Target, a DUF452 family protein from Odoribacter: MRIEWLVKNNTDQVVVFFNGWGMDKRTFPRLEGEMDKIVCWDYRTLNTDSTPSFIGYKKINVVAWSMGVWAAANILPEWGIQPGHLVAFNGTERPVDNRWGIPSPVYLLTEKRMNEKGREKFFSRMFTCQKEQEEFFSCRPERELAGQIQELQAIRTQCEKYQHTLEWERAYVSEKDLIFPVENQQNWWEKRGVPTESLPTAHYPFYFFRTWEDIWKSKD

Starting minibinder: SRRRRRRRVDEAIREFRRSGGSYSPLEEELLRLLLELTGDPSDRSVIRHVLLYIEDMDDDEIREEIREAREEAREQRRRRRRRRRR

Folding the sequences together gives this model.
């Protein structure tokens, strides 16, 4: 797993963002907020010798997206932190599963057909709004395709080993998610007793929000 | 059994058609092969998402996947025969 500080200004708060498959630091949500910022990506392995030091932070907030939900669930216990906010988007802790994740036949087809054209189709499928898609592609990930294929394979083969769950505060579920089945997300979070909140967005939901705080702010 | 699984797949496909879904004979053939290979096509949600994925493919892509799915099915049969011939 790759871990990078995007903002390290010695503030008393940090947000840790667990990205989706095939992403890098370039696709970090461009949300407003006066806090330090860490991005995690590349789940070919969850192991890291570069665990961040959280000493001095009064608030450690975690936001996980798609495959990042599974990654966060399995790595955060090893970091020994108690997140102030812990929020999931468009993913589950069982990411390759006919009932609770991306169905196995869909996942295997995605993996098998992951070439230059397949990658473009996948990224386009994350959006239903052309303006959002164009903005995303202006900052698209710069990862090599071979590594992205290896990451798909690694997530699938590691799912049996890594089955931890966390006490998520909230799970956002996008109504127009064409990547991660809405029904399967709802089924998982109901099983987990985690409150869900519906979004009118597609798989990449972050253009819906203006600030990081809006993600975890209570609604009356 | 395969017969029970085929009946479940048949019923799920009929239900998808009743909901206004449509697909070509090539798309249906690929769907059936993929569901038979996955081992547990247990609900309509799985079938819907498989079909949504297939609908983005052109006919040449679908024919390629049918050929490969048929080969995987043959290989699974060969593996099962080897396990029984100890």
């Amino acid at each position: 797993m790759r871990i990078e500080w995007l903002v390290k200004n010695n503030t008393d708060q940090v947000v840790v963002f667990f990205n989706g498959w095939g992403m890098d630091k370039r696709t970090f949500p461009r949300l407003e907020g006066e806090m330090d910022k860490i991005v995690c990506w590349d789940y070919r392995t969850l192991n890291t010798d570069s665990t961040p030091s959280f000493i001095g932070y009064k608030k450690i907030n975690v936001v996980a997206w798609s495959m990042g939900v599974w990654a966060a669930a399995n790595i955060l216990p090893e970091w020994g932190i108690q997140p102030g906010h812990l929020v999931a988007f468009n993913g589950t802790e069982r990411p390759v599963d006919n009932r609770w994740g991306i169905p196995s036949p869909v996942y295997l087809l995605t993996e098998k057909r992951m070439n230059e054209k397949g990658r473009e189709k996948f990224f386009s499928r994350m959006f239903t709004c052309q303006k959002e898609q164009e903005e995303f592609f202006s900052c698209r990930p710069e990862r090599e395709l071979a590594g992205q294929i290896q990451e798909l394979q690694a997530i699938r083969t590691q799912c049996e080993k890594y089955q931890h769950t966390l006490e998520w505060e909230r799970a956002y579920v996008s109504e127009k998610d064409l990547i991660f089945p809405v029904e399967n997300q709802q089924n998982w979070w109901e099983k987990r007793g985690v409150p869900t909140e519906s979004l009118p967005t597609a798989h990449y939901p972050f253009y819906f929000f203006r600030t990081w705080e809006d993600i975890w702010k209570s609604k009356d | 059994s395969r017969r029970r699984r085929r009946r479940r797949v048949d019923e799920a496909i009929r239900e998808f058609r009743r909901s206004g879904g449509s697909y070509s004979p090539l798309e249906e053939e690929l769907l059936r092969l993929l569901l038979e290979l996955t081992g547990d096509p247990s609900d309509r949600s799985v079938i819907r998402h498989v079909l949504l994925y297939i609908e983005d493919m052109d006919d040449d892509e679908i024919r390629e996947e049918i050929r490969e799915a048929r080969e995987e099915a043959r290989e699974q049969r060969r593996r099962r025969r080897r396990r029984r011939r100890r």

The site on the target combines helical residues, among them P105, L109, T110, K112, R113, K117, K121, R125, E183 and N184, with loop residues such as N98, P103, L178 and P181. It offers nonpolar surface beside a group of positive charges. The starting binder lays helix 3 across the nonpolar part, while its D56, E61, E65 and E68 form salt bridges with the basic residues. All structures and outcomes here are computed, and none has been tested experimentally. Each trial modifies the incumbent, the best design so far, and is compared with it.

Trial 1 makes the binder substitution E61K, and the design ranks far lower. E61, on helix 4, packs against the target's R113 and forms a salt bridge with it. The lysine variant has no reliable pose, so its contacts cannot be read, but placing a positive charge beside an arginine plausibly turns attraction into repulsion. The starting design remains the incumbent.

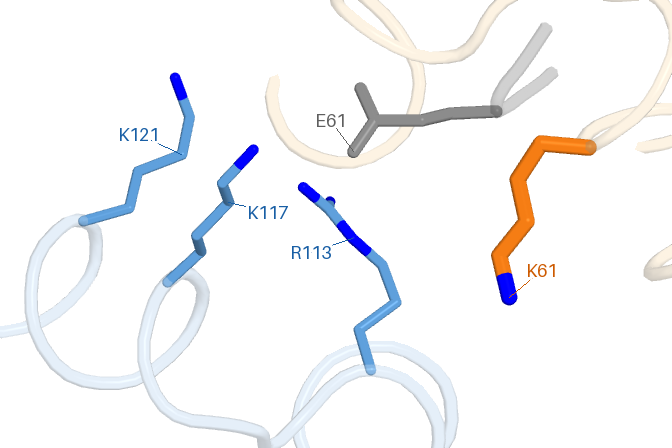
E61K near the target's R113, K117 and K121, with the old side chain in gray, the new one in orange and target residues in blue. In every panel, a dashed line is a polar contact in that particular model; only those that persist from model to model count as bonds in the text.

Trial 2 combines D56L and E61R, and predicted affinity falls sharply. The binder's loop residue D56 has a salt bridge to the target's R125 and a backbone hydrogen bond to K121. Leucine removes that charge, while arginine reverses the charge at 61. Again the complex cannot be modelled with confidence. The result agrees with trial 1, although the two substitutions cannot be separated, and neither is kept.

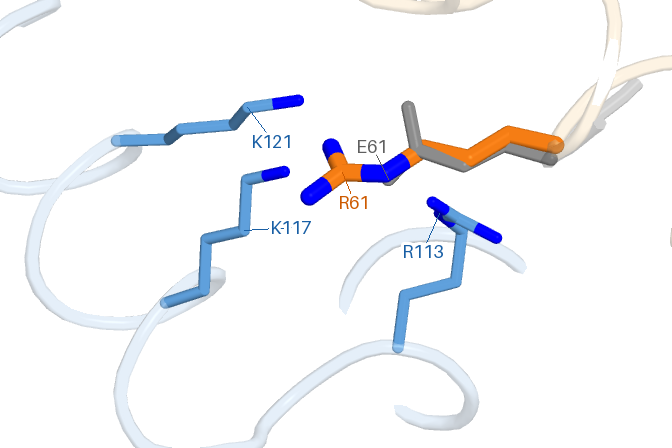
E61R, with the variant laid onto the earlier design's pose, near target residues R113, K117 and K121.

In trial 3, E65Y lowers predicted affinity. From helix 4, E65 lies against the target's L109, K112 and R113 and pairs with both basic residues. Tyrosine still touches L109 and R113 but cannot form salt bridges, and the link from binder E68 to K112 also disappears. Packing alone seems a poor replacement for charge here, and E65 stays.

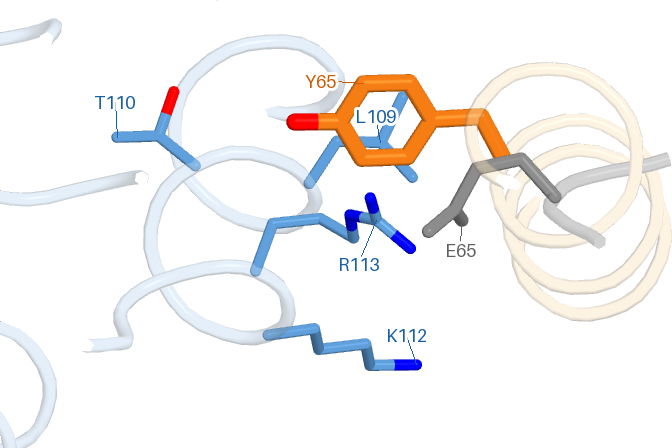
E65Y beside target residues L109, T110, K112 and R113.

Trial 4 tests D43N, which ranks higher. D43, in a binder loop, has no consistent contact with the target, whereas asparagine packs against the target's E183 and hydrogen bonds to N184. Removing a negative charge probably makes the approach to E183 easier. The pose also shifts, bringing binder L37 against the target's N98 and P105 and moving T38 from P105 to P103, so the benefit may not be purely local. This design becomes the incumbent.

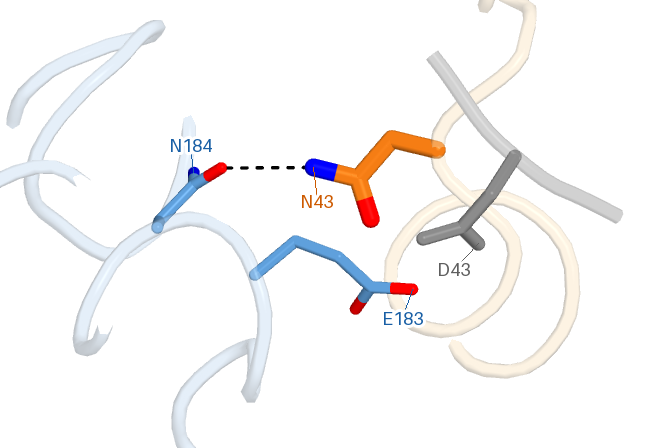
D43N with target residues E183 and N184, the old binder laid onto the new pose.

Y53L, in trial 5, is predicted to be neutral. The tyrosine, on helix 3, rests on the target's L109 and T110 and hydrogen bonds to T110. Leucine retains only the L109 contact. In this pose the interactions with T110 apparently add little, but with nothing gained, the incumbent keeps Y53.

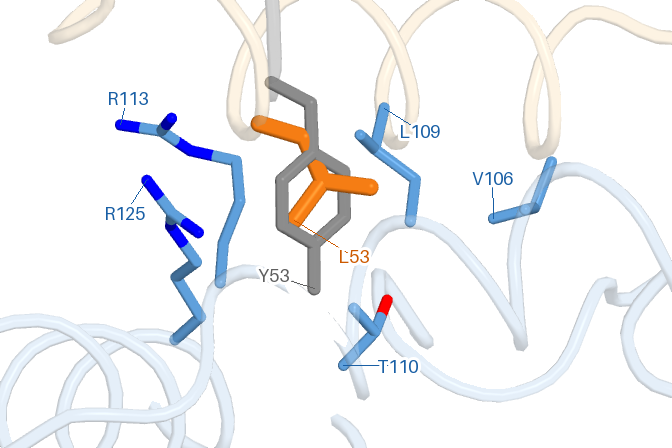
Y53L among target residues V106, L109, T110, R113 and R125.

Trial 6 introduces T38D, and predicted affinity rises. This binder loop position trades packing on the target's P103 for packing on P105. Elsewhere, binder L34 meets L109, V46 meets N98 and S45 hydrogen bonds to N184, while L37 lets go of N98 and P105. The aspartate forms no salt bridge, so the gain may come from the way the neighboring residues settle. D38 is carried forward.

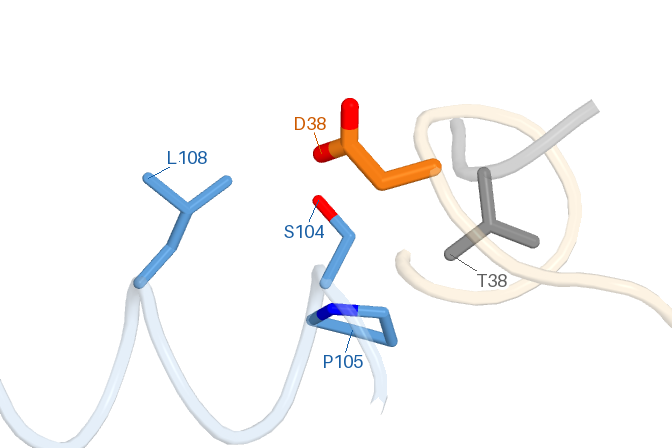
T38D near target residues S104, P105 and L108, the old binder laid onto the new pose.

With V46F in trial 7, the design ranks much lower. V46, on helix 3, sits against the target's N98 and P103. Phenylalanine keeps both and reaches P105 as well, but binder D38 loses P105, L34 moves from L109 to P105, and the hydrogen bond from S45 to N184 breaks. The ring likely crowds its neighbors out of place, showing that a residue can touch more while the interface suffers. Valine is retained.

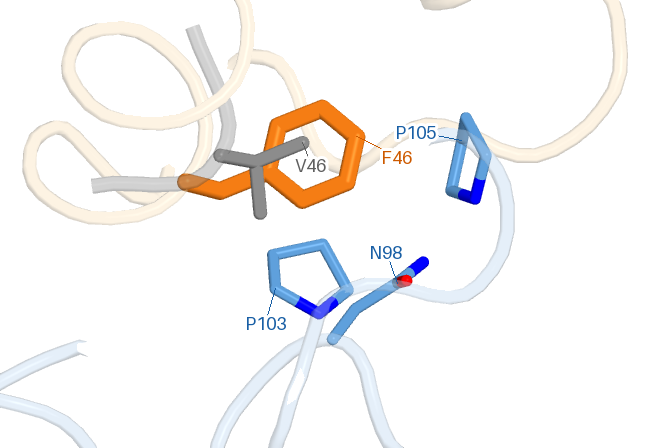
V46F against target residues N98, P103 and P105.

Trial 8 pairs S45V with D58N, and predicted affinity is higher. On helix 3, position 45 gives up its hydrogen bond to the target's N184 and instead packs against P181 and E183, a reasonable setting for a small nonpolar group. Binder loop position 58 makes no lasting contact before or after, though nearby E61 gains a salt bridge to the target's K117. Either substitution could be responsible, and both enter the incumbent.

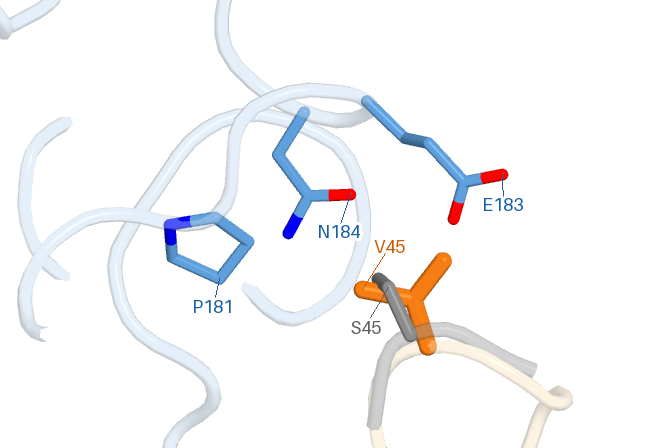
S45V beside target residues P181, E183 and N184.

Trial 9 applies Y53L to this incumbent, and it is predicted to be strongly deleterious. Y53 now packs against the target's L109, T110, R113 and K121, with a backbone hydrogen bond to K121. Leucine reaches only L109 and T110, and binder V45 and R48 lose their hold on E183. The contrast with trial 5 suggests that the tyrosine matters more once it extends to R113 and K121: the same substitution can behave differently as an interface changes. It is not adopted.

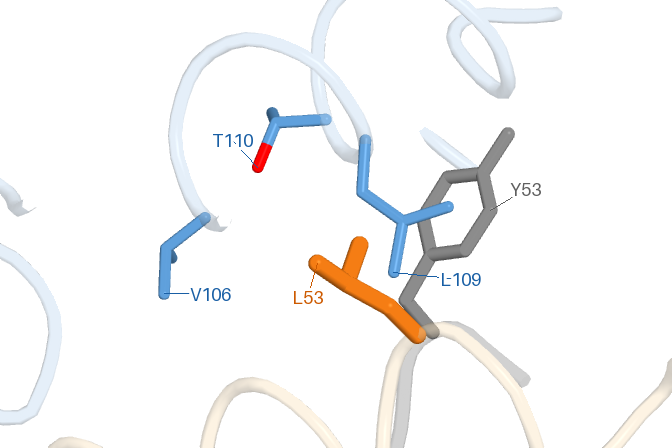
Y53L with target residues V106, L109 and T110, the old binder laid onto the new pose.

Trial 10, V50A, ranks lower. V50 on helix 3 covers the target's P105, while alanine only grazes V106. Binder H49 picks up contacts, but L52 and Y53 lose their backbone hydrogen bonds to the target's R125 and K121. The valine's bulk probably helps seat the helix, and the incumbent is unchanged.

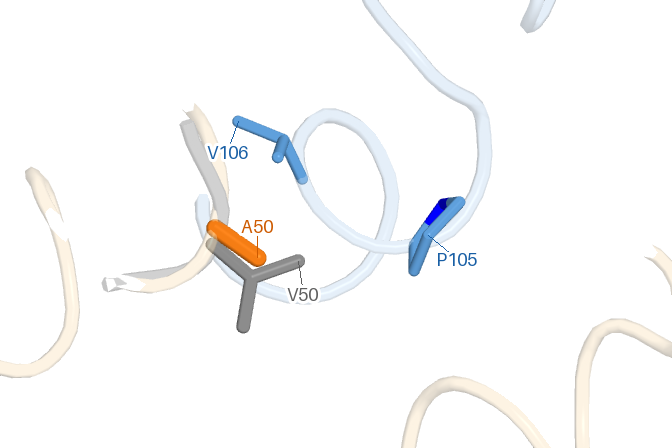
V50A near target residues P105 and V106.

In trial 11, R84G leaves predicted affinity about the same. Position 84 lies at the far end of the binder's helix 4, and neither residue engages the target. Glycine tends to weaken helices, but that probably matters little so near the terminus. R84 stays.

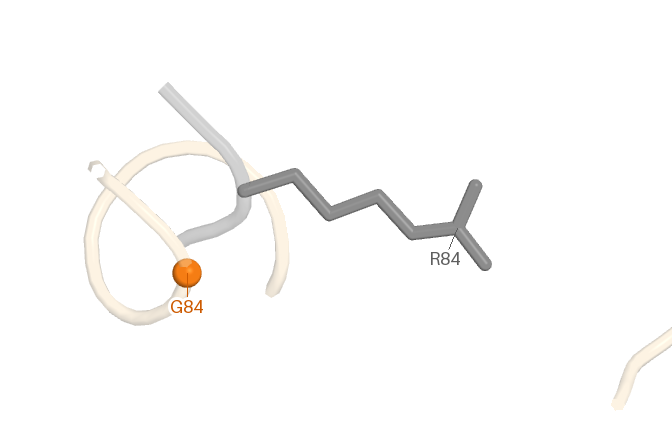
R84G, with no target residue close enough to be drawn.

Trial 12 joins V46A to Y53L, and predicted affinity falls. V46 contacts the target's N98, P103 and P105, of which alanine keeps only P103. L53 sits on V106 and L109, away from R113 and K121, and the salt bridge from binder E55 to R125 is lost. The drop is milder than for Y53L alone in trial 9, which these contacts do not explain, so it cannot be taken as evidence against alanine itself. Both substitutions are set aside.

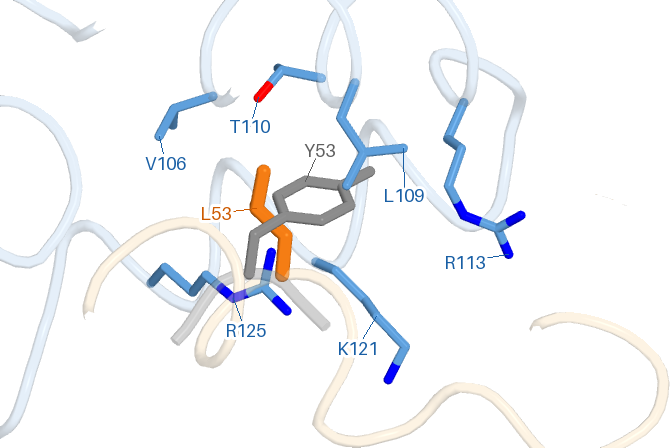
Y53L among target residues V106, L109, T110, R113, K121 and R125.

Predicted affinity is far lower with M57Y in trial 13. M57, in the binder loop between helices 3 and 4, lies along the target's R113. The variant yields no dependable pose. One possibility is that flexible methionine fits a space that a rigid ring cannot, and methionine is kept.

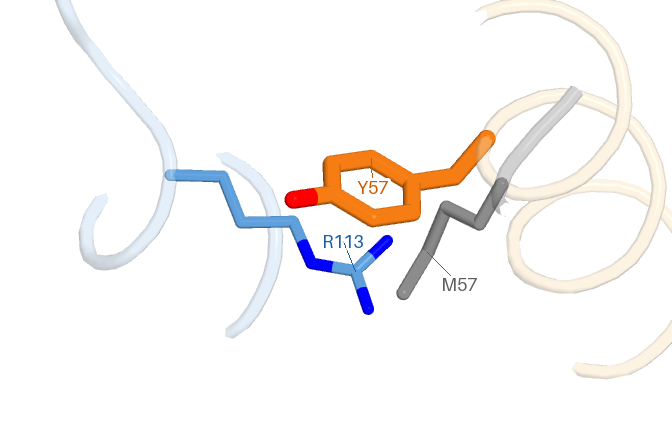
M57Y next to the target's R113.

Trial 14 combines Y53L and M57Y, and it ranks far below the incumbent. Y57 does pack against the target's R113, but the pose shifts and L53 touches only L109. The salt bridges from binder E55 to R125 and from E61 to K117 disappear. Each substitution is already unfavorable alone in this background, and moving the ring from 53 to 57 offers no rescue. Neither is carried forward.

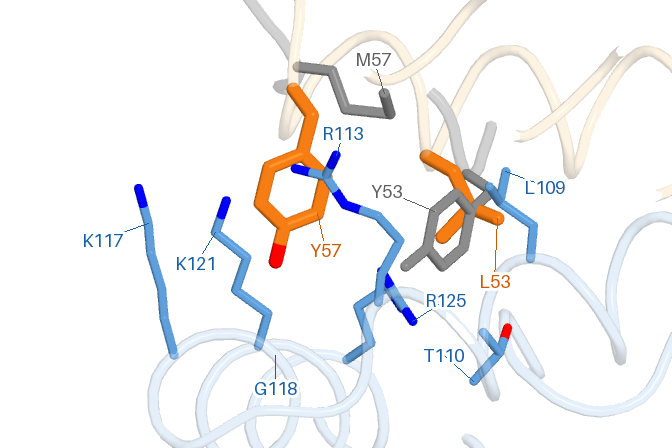
Y53L and M57Y with target residues L109, T110, R113, K117, G118, K121 and R125.

E65I, in trial 15, is predicted to be deleterious. Isoleucine packs against the target's L109 and R113 but gives up the glutamate's salt bridges to K112 and R113. Binder Y53 and M57 also lose contact with R113. As with tyrosine in trial 3, an uncharged side chain appears unable to do the glutamate's job, so E65 remains.

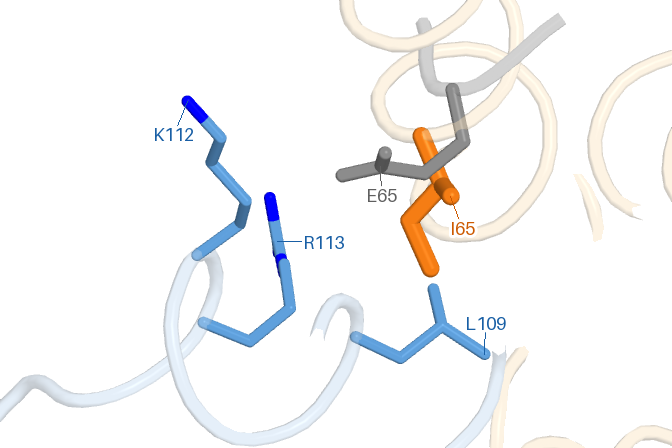
E65I beside target residues L109, K112 and R113.

Trial 16 makes Y23D, and predicted affinity drops steeply. Neither residue at this binder loop position has a persistent target contact, yet binder D38 loses its hydrogen bond to the target's N98, and L52 loses R125 and L178. Local contacts cannot account for this; the tyrosine may support the binder's own fold. Y23 is retained.

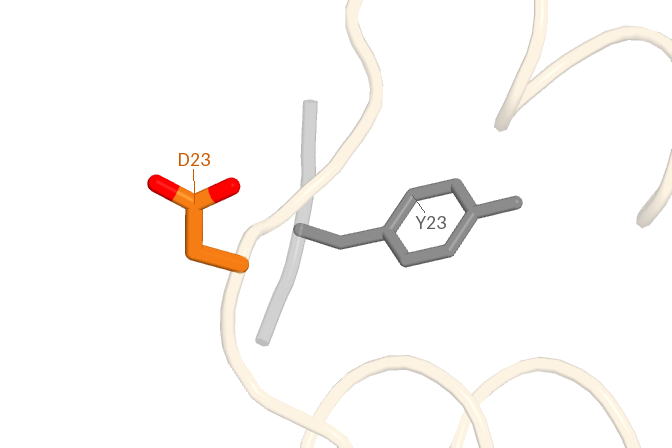
Y23D, the old binder laid onto the new pose, with no target residue close enough to be drawn.

In trial 17, E27M ranks about level with the incumbent. Position 27, on helix 2, stays clear of the target with either side chain. Binder D40 gains a hydrogen bond to the target's N98, while E55 and D56 lose salt bridges to R125 and K121, with no net effect on the ranking. The substitution is not kept.

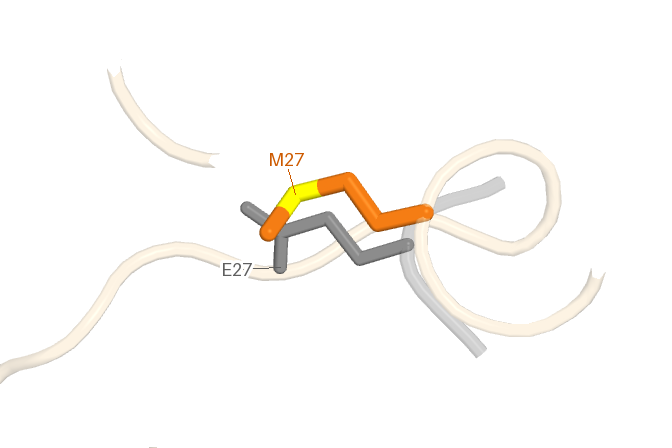
E27M, with no target residue close enough to be drawn.

The best design overall is the one from trial 8, carrying T38D, D43N, S45V and D58N. It ranks far higher than the start, and its interface is predicted with confidence.

Final sequence: SRRRRRRRVDEAIREFRRSGGSYSPLEEELLRLLLELDGDPSNRVVIRHVLLYIEDMNDDEIREEIREAREEAREQRRRRRRRRRR

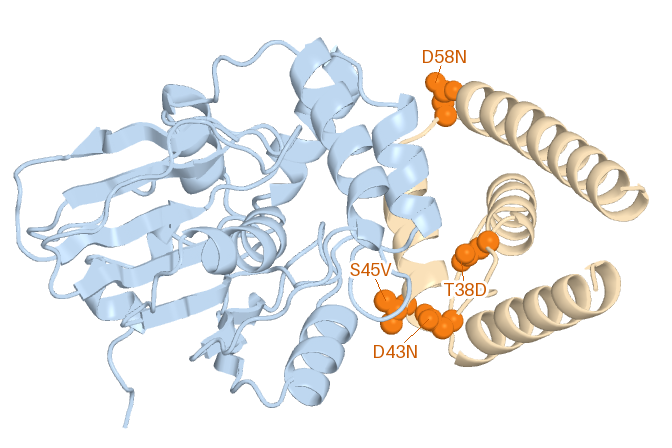
The whole final complex, with the target in pale blue, the binder in pale orange and the side chains that differ from the start as orange spheres.

For this target, the predictions favor a binder with closely fitted nonpolar side chains and an acidic flank. On helix 3, valines at 45, 46 and 50 cover the target's P181, P103 and P105, while Y53 spans L109, T110, R113 and K121, with flexible M57 alongside on R113. Glutamates at binder positions 61 and 65 pair with the target's K112, R113 and K117. E55, D56 and E68 extend that flank, and R48 pairs with the target's E183, though none of these is tested alone. In the binder's loops, the predictions prefer aspartate at 38, which ends up against the target's N98 and P105, and neutral asparagine over aspartate at 43, although N43 keeps no steady contact in the final model.

They disfavor positive charge at binder position 61, uncharged replacements at 65, aromatic rings at 46 or 57, and shrinking V50 or, in the final pose, Y53. Distance from the target is no guarantee of freedom either: positions 27 and 84 tolerate the substitutions tried, but aspartate in place of Y23 carries a large predicted cost.